Substitutions in a minibinder against the ribonuclease P protein

The target is the protein component of ribonuclease P from Gammaproteobacteria.

Target sequence: MSSSLAHSVRITNAKEFAHVFKKGFHSQSKFWKIVANDSGNGFSRLGLAISKKEYKRAVDRNLFKRLARETFRKNQDNLDHLDFVVMAKKSKSKNNSELTLDLITLMKNAKTKAKTQ

Starting binder sequence: DFEKDFKKLVEEFVKVVRKNGVDPELEDMDEIKKNVALDLAKKYTGDKKEQQKLKEKGLKVYKETVEEMKANN

In silico complex, binder last:
Amino acid sequence: MSSSLAHSVRITNAKEFAHVFKKGFHSQSKFWKIVANDSGNGFSRLGLAISKKEYKRAVDRNLFKRLARETFRKNQDNLDHLDFVVMAKKSKSKNNSELTLDLITLMKNAKTKAKTQ
Amino acid sequence: DFEKDFKKLVEEFVKVVRKNGVDPELEDMDEIKKNVALDLAKKYTGDKKEQQKLKEKGLKVYKETVEEMKANN
């Protein structure tokens, strides 16, 4: 899969990926579900898990993945050194602007809650 | 035994991700399953050709284990 996101900010280790689910703060919005945990690093990281259960067509899943990566990349210095795992929710209608705004709002709210843990 | 050890790791990973609504066979899991298989293979041998063979065997075990866990309710 081609990605504009540097490998160093992707969660590609199974133990670390599972750890976010086990210890992280779970939150959701209209279009997204996320789990966030302190990265233990001086930067934030992103993992994706866009389910076929929510979107059967690959083109739809790829849209969500692109928007999540772009949102993370553009804001990564302002996400408070958290590891995020991003999942999608089924919805009948959405557009790119709604999806993007919804995700960044969700991510920024997670930094408040994850940091107080 | 590589296959037995790997199967145990896969079962633990699959349980966690399924609990959180994630399909362990998603394309997003491809890099993760390769890394788990390679990391374990490195514990069994320092030879890179053998590591690659064990990694490929692990990817097959991953798929079989996921299917087995579906069949067990």
């Amino acid at each position: 899969m081609s990605s504009s996101l540097a490998h160093s900010v992707r969660i590609t280790n199974a133990k670390e990926f599972a750890h976010v689910f086990k210890k992280g703060f779970h939150s959701q919005s209209k279009f997204w579900k996320i789990v966030a945990n302190d990265s233990g690093n001086g930067f934030s990281r992103l993992g994706l898990a866009i389910s076929k259960k929510e979107y059967k067509r690959a083109v739809d899943r790829n849209l969500f993945k692109r928007l999540a990566r772009e949102t993370f990349r553009k804001n990564q210095d302002n996400l408070d050194h958290l590891d995020f795992v991003v999942m999608a929710k089924k919805s009948k209608s959405k557009n790119n602007s709604e999806l993007t705004l919804d995700l960044i709002t969700l991510m920024k709210n997670a930094k408040t809650k994850a940091k107080t843990q | 035994d590589f296959e037995k050890d790997f199967k145990k790791l896969v079962e633990e990973f699959v349980k966690v991700v399924r609990k959180n609504g994630v399909d362990p066979e998603l394309e997003d899991m491809d890099e993760i399953k390769k890394n788990v298989a390679l990391d374990l293979a490195k514990k069994y041998t320092g030879d890179k050709k053998e590591q690659q063979k064990l990694k490929e065997k692990g990817l097959k075990v991953y798929k079989e284990t996921v299917e087995e866990m579906k069949a067990n309710n």

All structures and binding changes described here are computed predictions, not measurements.

Does Glu27Tyr, which removes a salt bridge from the binder's second helix to target Lys65, undermine what the starting design already does well? Yes, it is predicted to. The variant has no reliable placement on the target, plausibly because a neutral ring cannot replace the charge pairing. The start remains the parent, the best design so far, on which the next step is made.

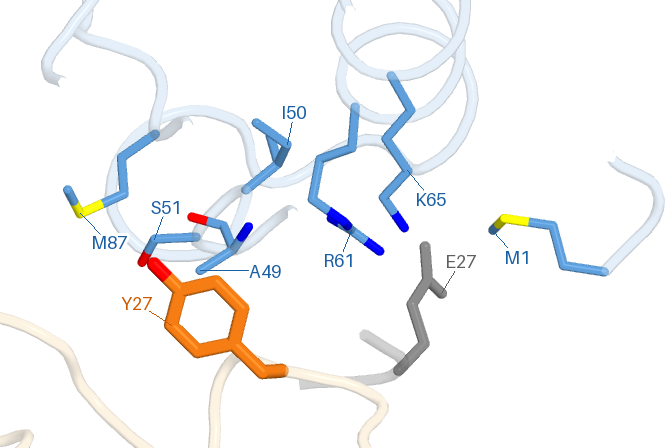
Glu27Tyr laid onto the parent's pose, with the old side chain in gray, the new one in orange and target residues, including Arg61 and Lys65, in blue. Each close-up shows one of several predicted models, with close polar atoms joined by dashes; the text follows the consensus of the predictions, so the two can differ.

One turn along, binder Glu31 forms a salt bridge with target Arg10, hydrogen bonds to target His7 and rests against target Thr12. Is Glu31Phe tolerated without loss of affinity? No, predicted affinity drops, and the parent is kept. No convincing complex emerges, perhaps because phenylalanine can make neither polar interaction.

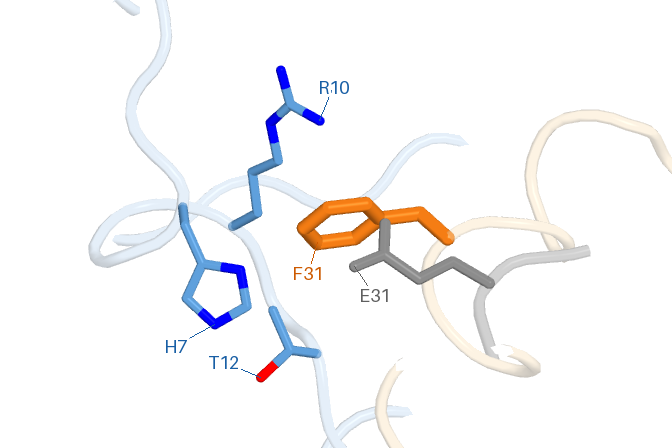
Glu31Phe beside target His7, Arg10 and Thr12.

What happens to affinity when Val17Tyr replaces a valine in the binder's first helix that touches target Phe21? Computed affinity falls, so valine stays. The model cannot place the variant with confidence. Two aromatic rings can pair well, but tyrosine may be too bulky or too polar at its tip for this spot.

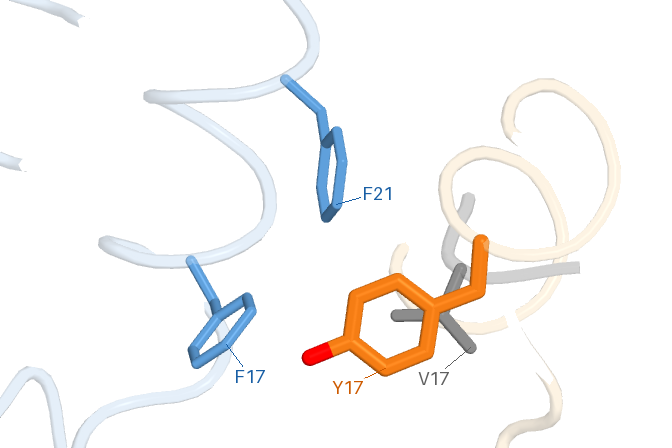
Val17Tyr with target Phe17 and Phe21.

Met29, in the binder's second helix, lies against target Phe17. Is complex formation favored or disfavored by Met29Val? Disfavored, in the prediction, and the substitution is dropped. The bound arrangement is uncertain, but a short, branched valine probably cannot reach the ring as flexible methionine does.

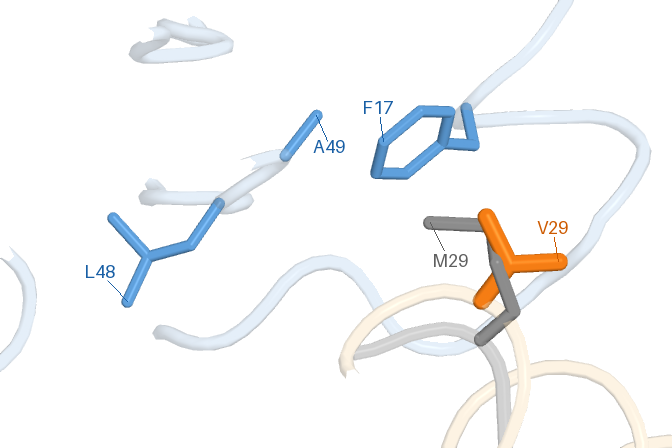
Met29Val near target Phe17, Leu48 and Ala49.

How do Val16Ile, Asn20Tyr, Leu26Asp and Met29Phe rate as a joint modification? In the parent, Val16 touches target Ala18 and Lys22, Asn20 meets target Phe21, the loop residue Leu26 lies along target Ala49, Ile50 and Ser51, and Met29 meets target Phe17. The set is most likely harmful to predicted binding and is not kept. With no dependable structure and several changes at once, no single substitution can be blamed.

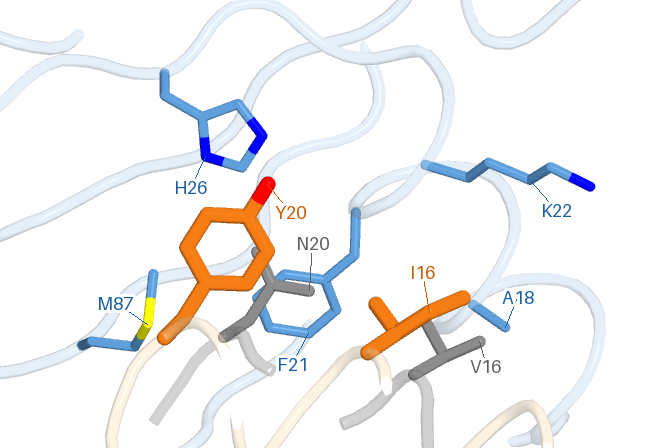
Val16Ile and Asn20Tyr among target residues including Ala18, Phe21 and Lys22.

Asp28, in the binder's second helix, sits against target Leu48 and Ala49, hydrogen bonds to the backbone of target Ile50 and forms a salt bridge with target Lys65. Would Asp28Tyr hurt how the binder sticks? Yes, it is predicted to hurt, and aspartate stays. The variant finds no clear position. A compact carboxylate can serve a backbone amide and a lysine together, which a large neutral ring is unlikely to manage.

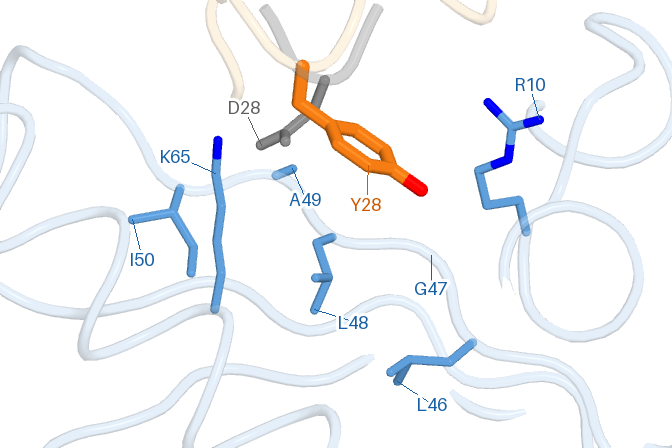
Asp28Tyr with target residues including Leu48, Ala49, Ile50 and Lys65.

Does Asp28Ser undermine what that same aspartate does for the parent at target Ile50 and Lys65? Yes, modelled binding is weaker again, leaving the parent in place. This complex is also uncertain. Since a small polar residue loses as well as a large one, bulk is not the whole explanation, and the charge and shape of aspartate probably matter.

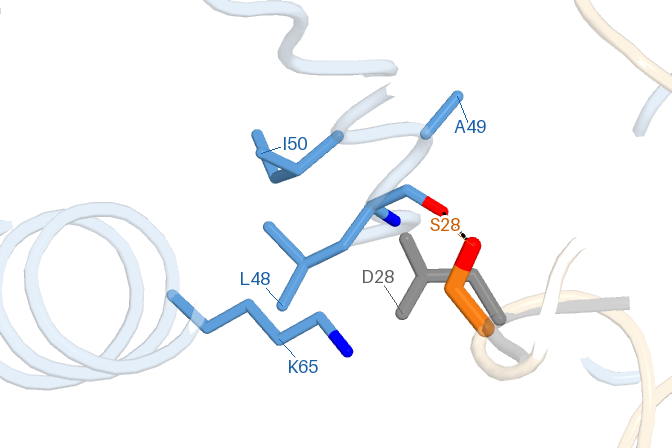
Asp28Ser with target Leu48, Ala49, Ile50 and Lys65.

Is the combination of Asn20Leu, Leu26Asp, Tyr62Phe and Lys70Tyr tolerated without loss of affinity? Binder Asn20 touches target Phe21 and binder Leu26 the target loop from Ala49 to Ser51, while Tyr62 and Lys70, in the binder's third helix, have no lasting contact. No, affinity is predicted to suffer, and none is carried forward. The model offers no trustworthy contacts to explain why.

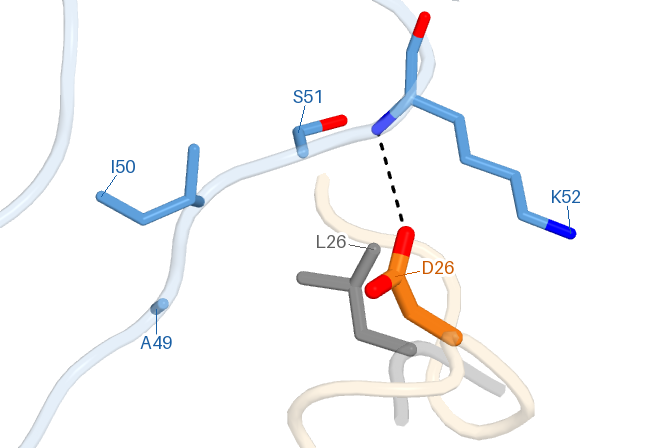
Leu26Asp beside target Ala49, Ile50, Ser51 and Lys52.

Asn35, in the binder's second helix, hydrogen bonds to the backbone of target Thr12. What happens to affinity with Asn35Leu? It is expected to fall, so asparagine is retained. No well-defined complex is found. Leucine is similar in size but lacks the amide, which suggests that the hydrogen bond is useful.

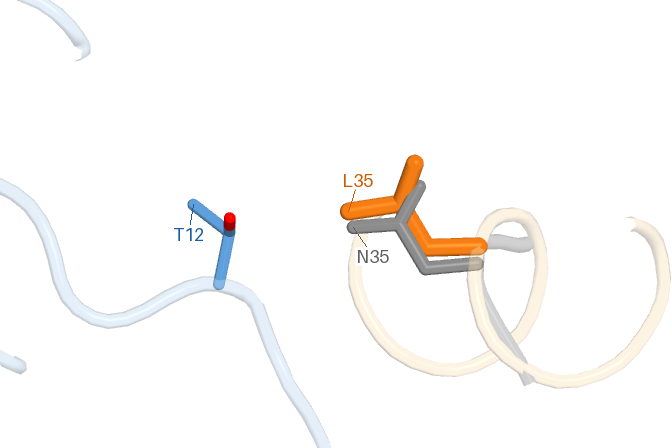
Asn35Leu laid onto the parent's pose, next to target Thr12.

Is complex formation favored or disfavored by Asn20Leu alone, at the first-helix position that touches target Phe21? Disfavored, by the computation, and the parent stands. Leucine might seem a natural partner for an aromatic ring, and without a reliable bound structure the loss goes unexplained.

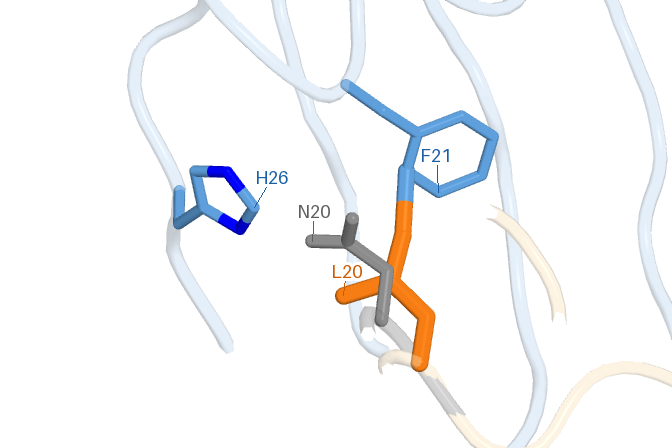
Asn20Leu with target Phe21 and His26.

How does Met29Arg rate as a change to the binder methionine that leans on target Phe17? Most likely harmful, since predicted binding weakens, and it is set aside. The variant's placement is doubtful. Arginine has length but is charged, while valine was nonpolar but short, so this position seems to want both reach and hydrophobicity.

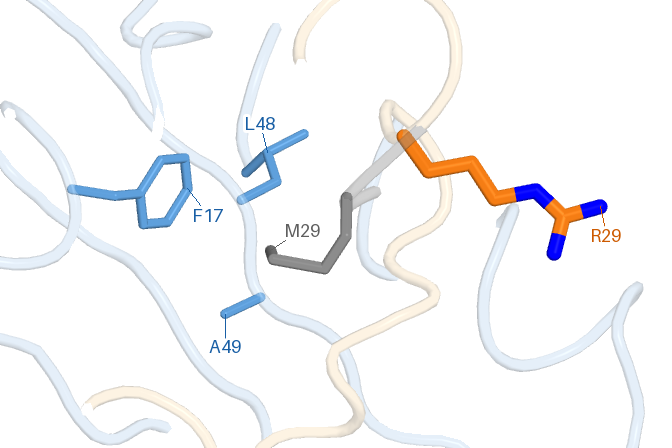
Met29Arg near target Phe17, Leu48 and Ala49.

Ile32, in the binder's second helix, contacts target Thr12, Ala14 and Phe17. Would Ile32Ala hurt how the binder sticks? No, it is predicted to help a great deal, and the variant becomes the parent. Ala32 nestles against target Asn13, Ala14 and Phe17, and its backbone hydrogen bonds to that of target Ala14. Elsewhere, binder Leu9 reaches target Lys15, and target Asn13 gains a contact with binder Val36 and a hydrogen bond with binder Asp39. The smaller side chain may let the helix settle closer, and alanine also suits a helix better.

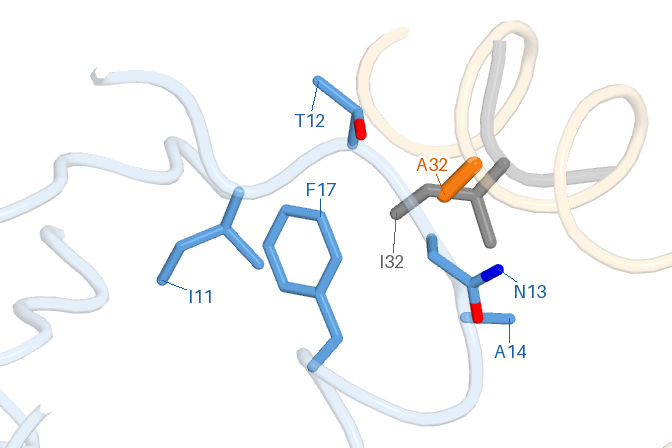
Ile32Ala with target Ile11, Thr12, Asn13, Ala14 and Phe17.

Do Leu9Lys, Val17Leu, Leu26Asp and Ala32Ile together undermine what this parent does well? Its Leu9 touches target Lys15, its Val17 target Phe21, its Leu26 the target loop from Ala49 to Ser51, and its Ala32 target Asn13, Ala14 and Phe17. No, they build on it, with better predicted binding, and all are carried forward.

Binder Leu17 now meets target Phe17, and binder Asp26 hydrogen bonds to target Ser51, while binder Lys9 has no consistent partner. The restored Ile32 resumes its original contacts, without the backbone hydrogen bond. Binder Phe13 gains packing against target Phe17, and binder Glu27 against target Lys65. Lost are a salt bridge from binder Glu12 to target Lys22 and the packing of binder Asn35 and Val36 against target Thr12 and Asn13, respectively. Fuller coverage of target Phe17 may explain the gain, but no substitution is isolated, and Leu26Asp also belonged to two losing sets.

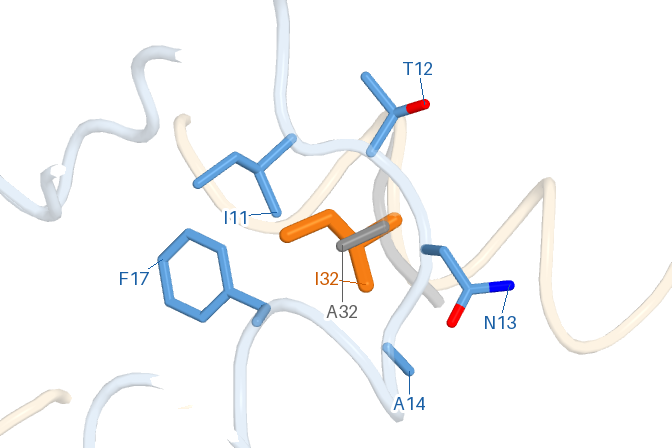
Ala32Ile with target Ile11, Thr12, Asn13, Ala14 and Phe17.

Val22, in the loop between the binder's first two helices, rests on target Phe21 and Ala49. Is Val22Phe tolerated without loss of affinity? No, the predicted loss is large, and valine stays. The binder no longer docks convincingly, suggesting that a space suited to valine cannot hold a ring.

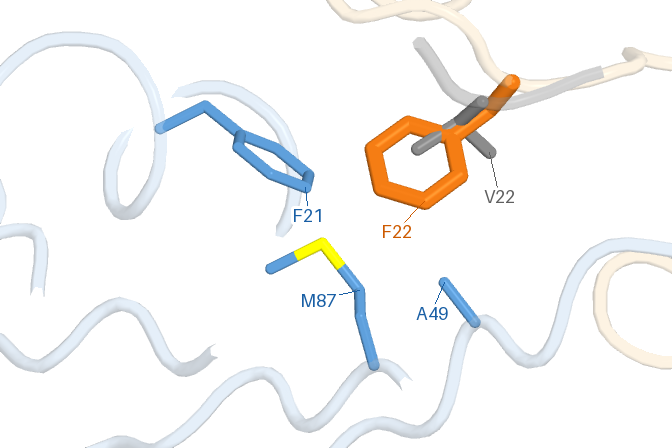
Val22Phe with target Phe21, Ala49 and Met87.

What happens to affinity when Val36Ala shortens a side chain in the binder's second helix that lies against target Ala14? Computed affinity rises sharply, making this the new parent. Ala36 only grazes target Ala14, so added contact does not account for the gain. One possibility is that valine, which branches right next to the backbone, fits awkwardly here or supports the helix less well.

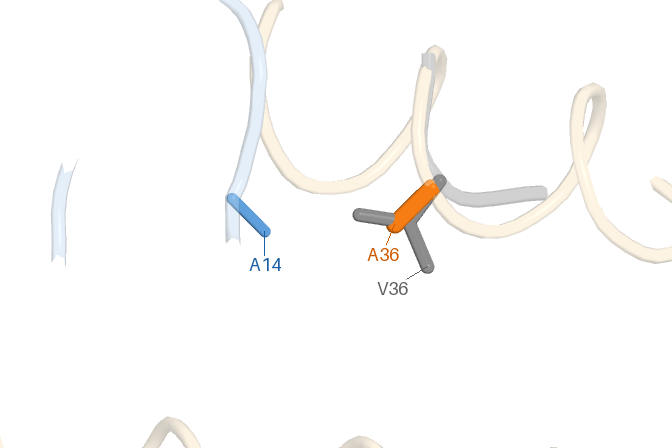
Val36Ala opposite target Ala14.

Is complex formation favored or disfavored by Leu17Lys, where the binder's leucine lies against target Phe17? Strongly disfavored, according to the model, and leucine is kept. No credible bound arrangement remains. The likely cost is placing a charge against an aromatic patch, on a target already rich in positive residues.

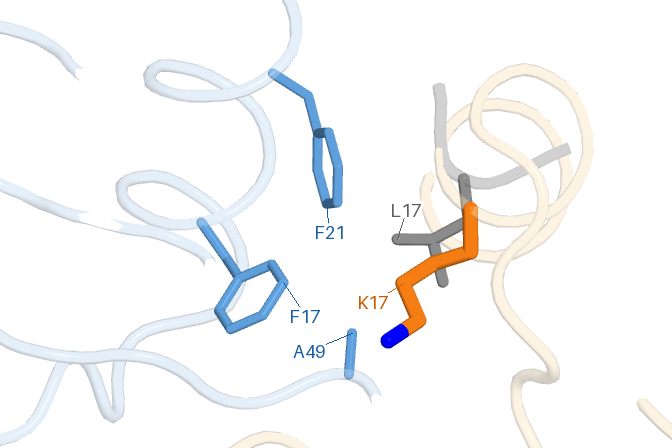
Leu17Lys with target Phe17, Phe21 and Ala49.

How do Leu17Tyr, Asp26Tyr, Asn35Ser and Asp39Ile rate together? In the parent, Leu17 touches target Phe17, Asp26 and Asn35 hydrogen bond to target Ser51 and Thr12, respectively, and Asp39 brushes target Asn13. They are predicted to be very harmful to binding and are discarded.

The binder shifts on the target. Its Tyr17 contacts target Ala14, Phe17 and Phe21, its Tyr26 has no stable partner, its Ser35 only skims target Asn13 through Lys15, and its Ile39 meets target Lys15. Binder Val22 and Glu25 pick up target Met87 and Lys52, respectively, but binder Phe13 trades target Phe17 for Lys15, and binder Glu27 loses a salt bridge to target Arg61. The new packing apparently cannot repay the lost polar interactions, though the individual effects cannot be separated.

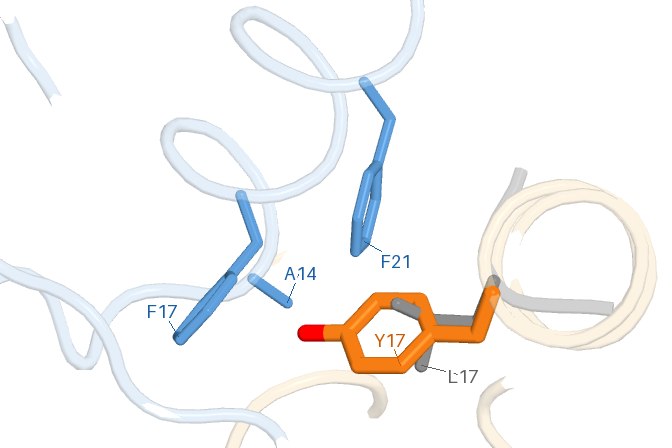
Leu17Tyr with target Ala14, Phe17 and Phe21.

Would Asp5Glu, Lys9Glu, Arg18Met and Asp39Glu hurt how the binder sticks? In its first helix, Asp5 and Arg18 make no regular contact and Lys9 sits near the like charge of target Lys15, while its Asp39 just reaches target Asn13. No, the prediction shows no real effect, and the parent is retained. None of the new residues engages the target steadily, which may be why even removing a possible repulsion brings no visible benefit.

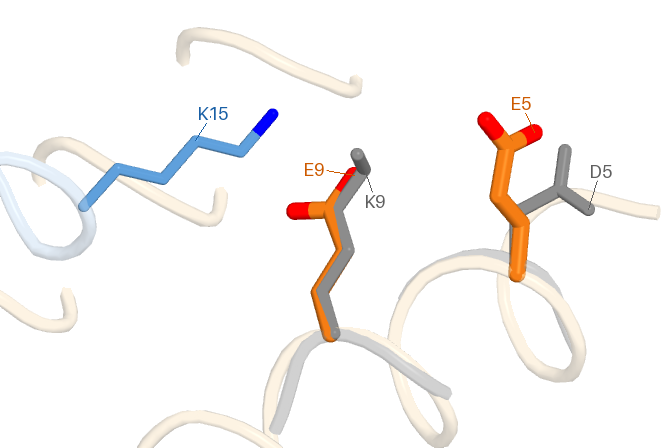
Lys9Glu and Asp5Glu with target Lys15.

Do Asp1Asn, Asp5Glu, Ala36Met and Lys70Tyr undermine what the parent does well? Of these binder positions, only Ala36 touches the target, lightly, at Ala14. No, the variant keeps pace in predicted binding, though it does not replace the parent. Binder Met36 rests against target Ala14, the other new residues find no lasting partner, and binder Asn35 loses a hydrogen bond to target Thr12. Since the longer methionine is accommodated, at least in this company, valine's drawback was more plausibly its branching than its size.

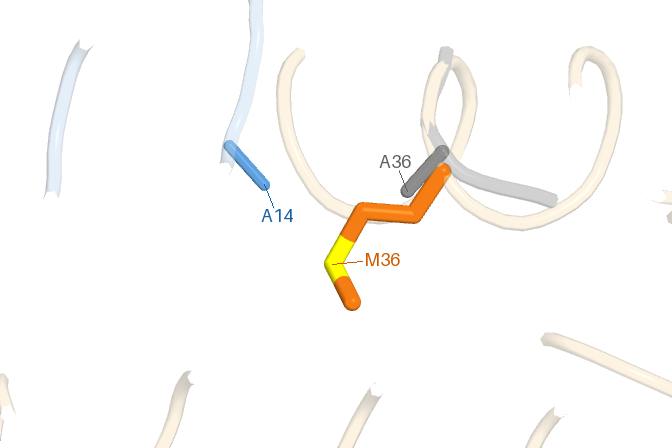
Ala36Met opposite target Ala14.

The best design overall is the one produced by the Val36Ala step. It differs from the start by Leu9Lys, Val17Leu, Leu26Asp and Val36Ala, and is predicted to bind far better, through a confidently modelled interface.

Final binder sequence: DFEKDFKKKVEEFVKVLRKNGVDPEDEDMDEIKKNAALDLAKKYTGDKKEQQKLKEKGLKVYKETVEEMKANN

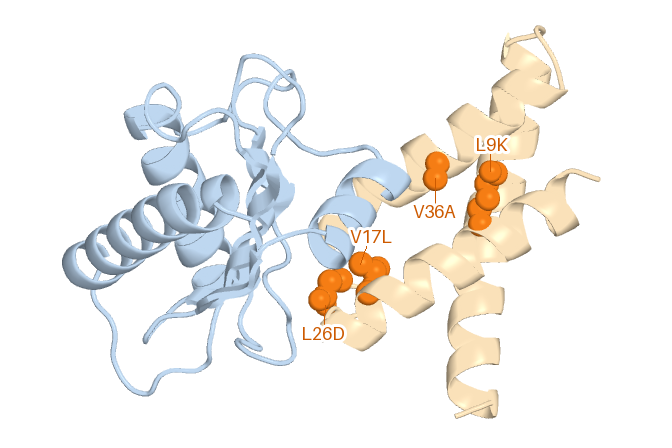
The whole final complex, with the target in pale blue, the binder in pale orange and the side chains that differ from the start as orange spheres.

The predictions favor a binder that covers the target helix bearing Ala14, Phe17, Ala18 and Phe21 with well-fitted nonpolar side chains. Binder Phe13, Val16, Leu17, Val22, Met29 and Ile32 provide that cover. Position 17 appears to suit an aliphatic residue, 22 a compact one, and 29 a long, uncharged one, while asparagine fares better than leucine at 20. Position 36 prefers alanine to valine and seems to accept methionine. At 32, alanine far outperformed isoleucine in the only direct comparison, although the best design carries isoleucine.

Around this core, the predictions favor polar anchors. Binder Glu27 pairs with target Arg61 and Lys65, binder Asp28 with target Lys65 and the Ile50 backbone, binder Asp26 with target Ser51, and binder Asn35 with target Thr12. Binder Glu31 is also preferred to phenylalanine, though in the final complex it only rests against target Thr12. The changes to avoid in the binder are replacing these anchors with aromatic or greasy residues, removing the carboxylate at 28, putting a positive charge at 17 or 29, and fitting a large ring into 17 or 22.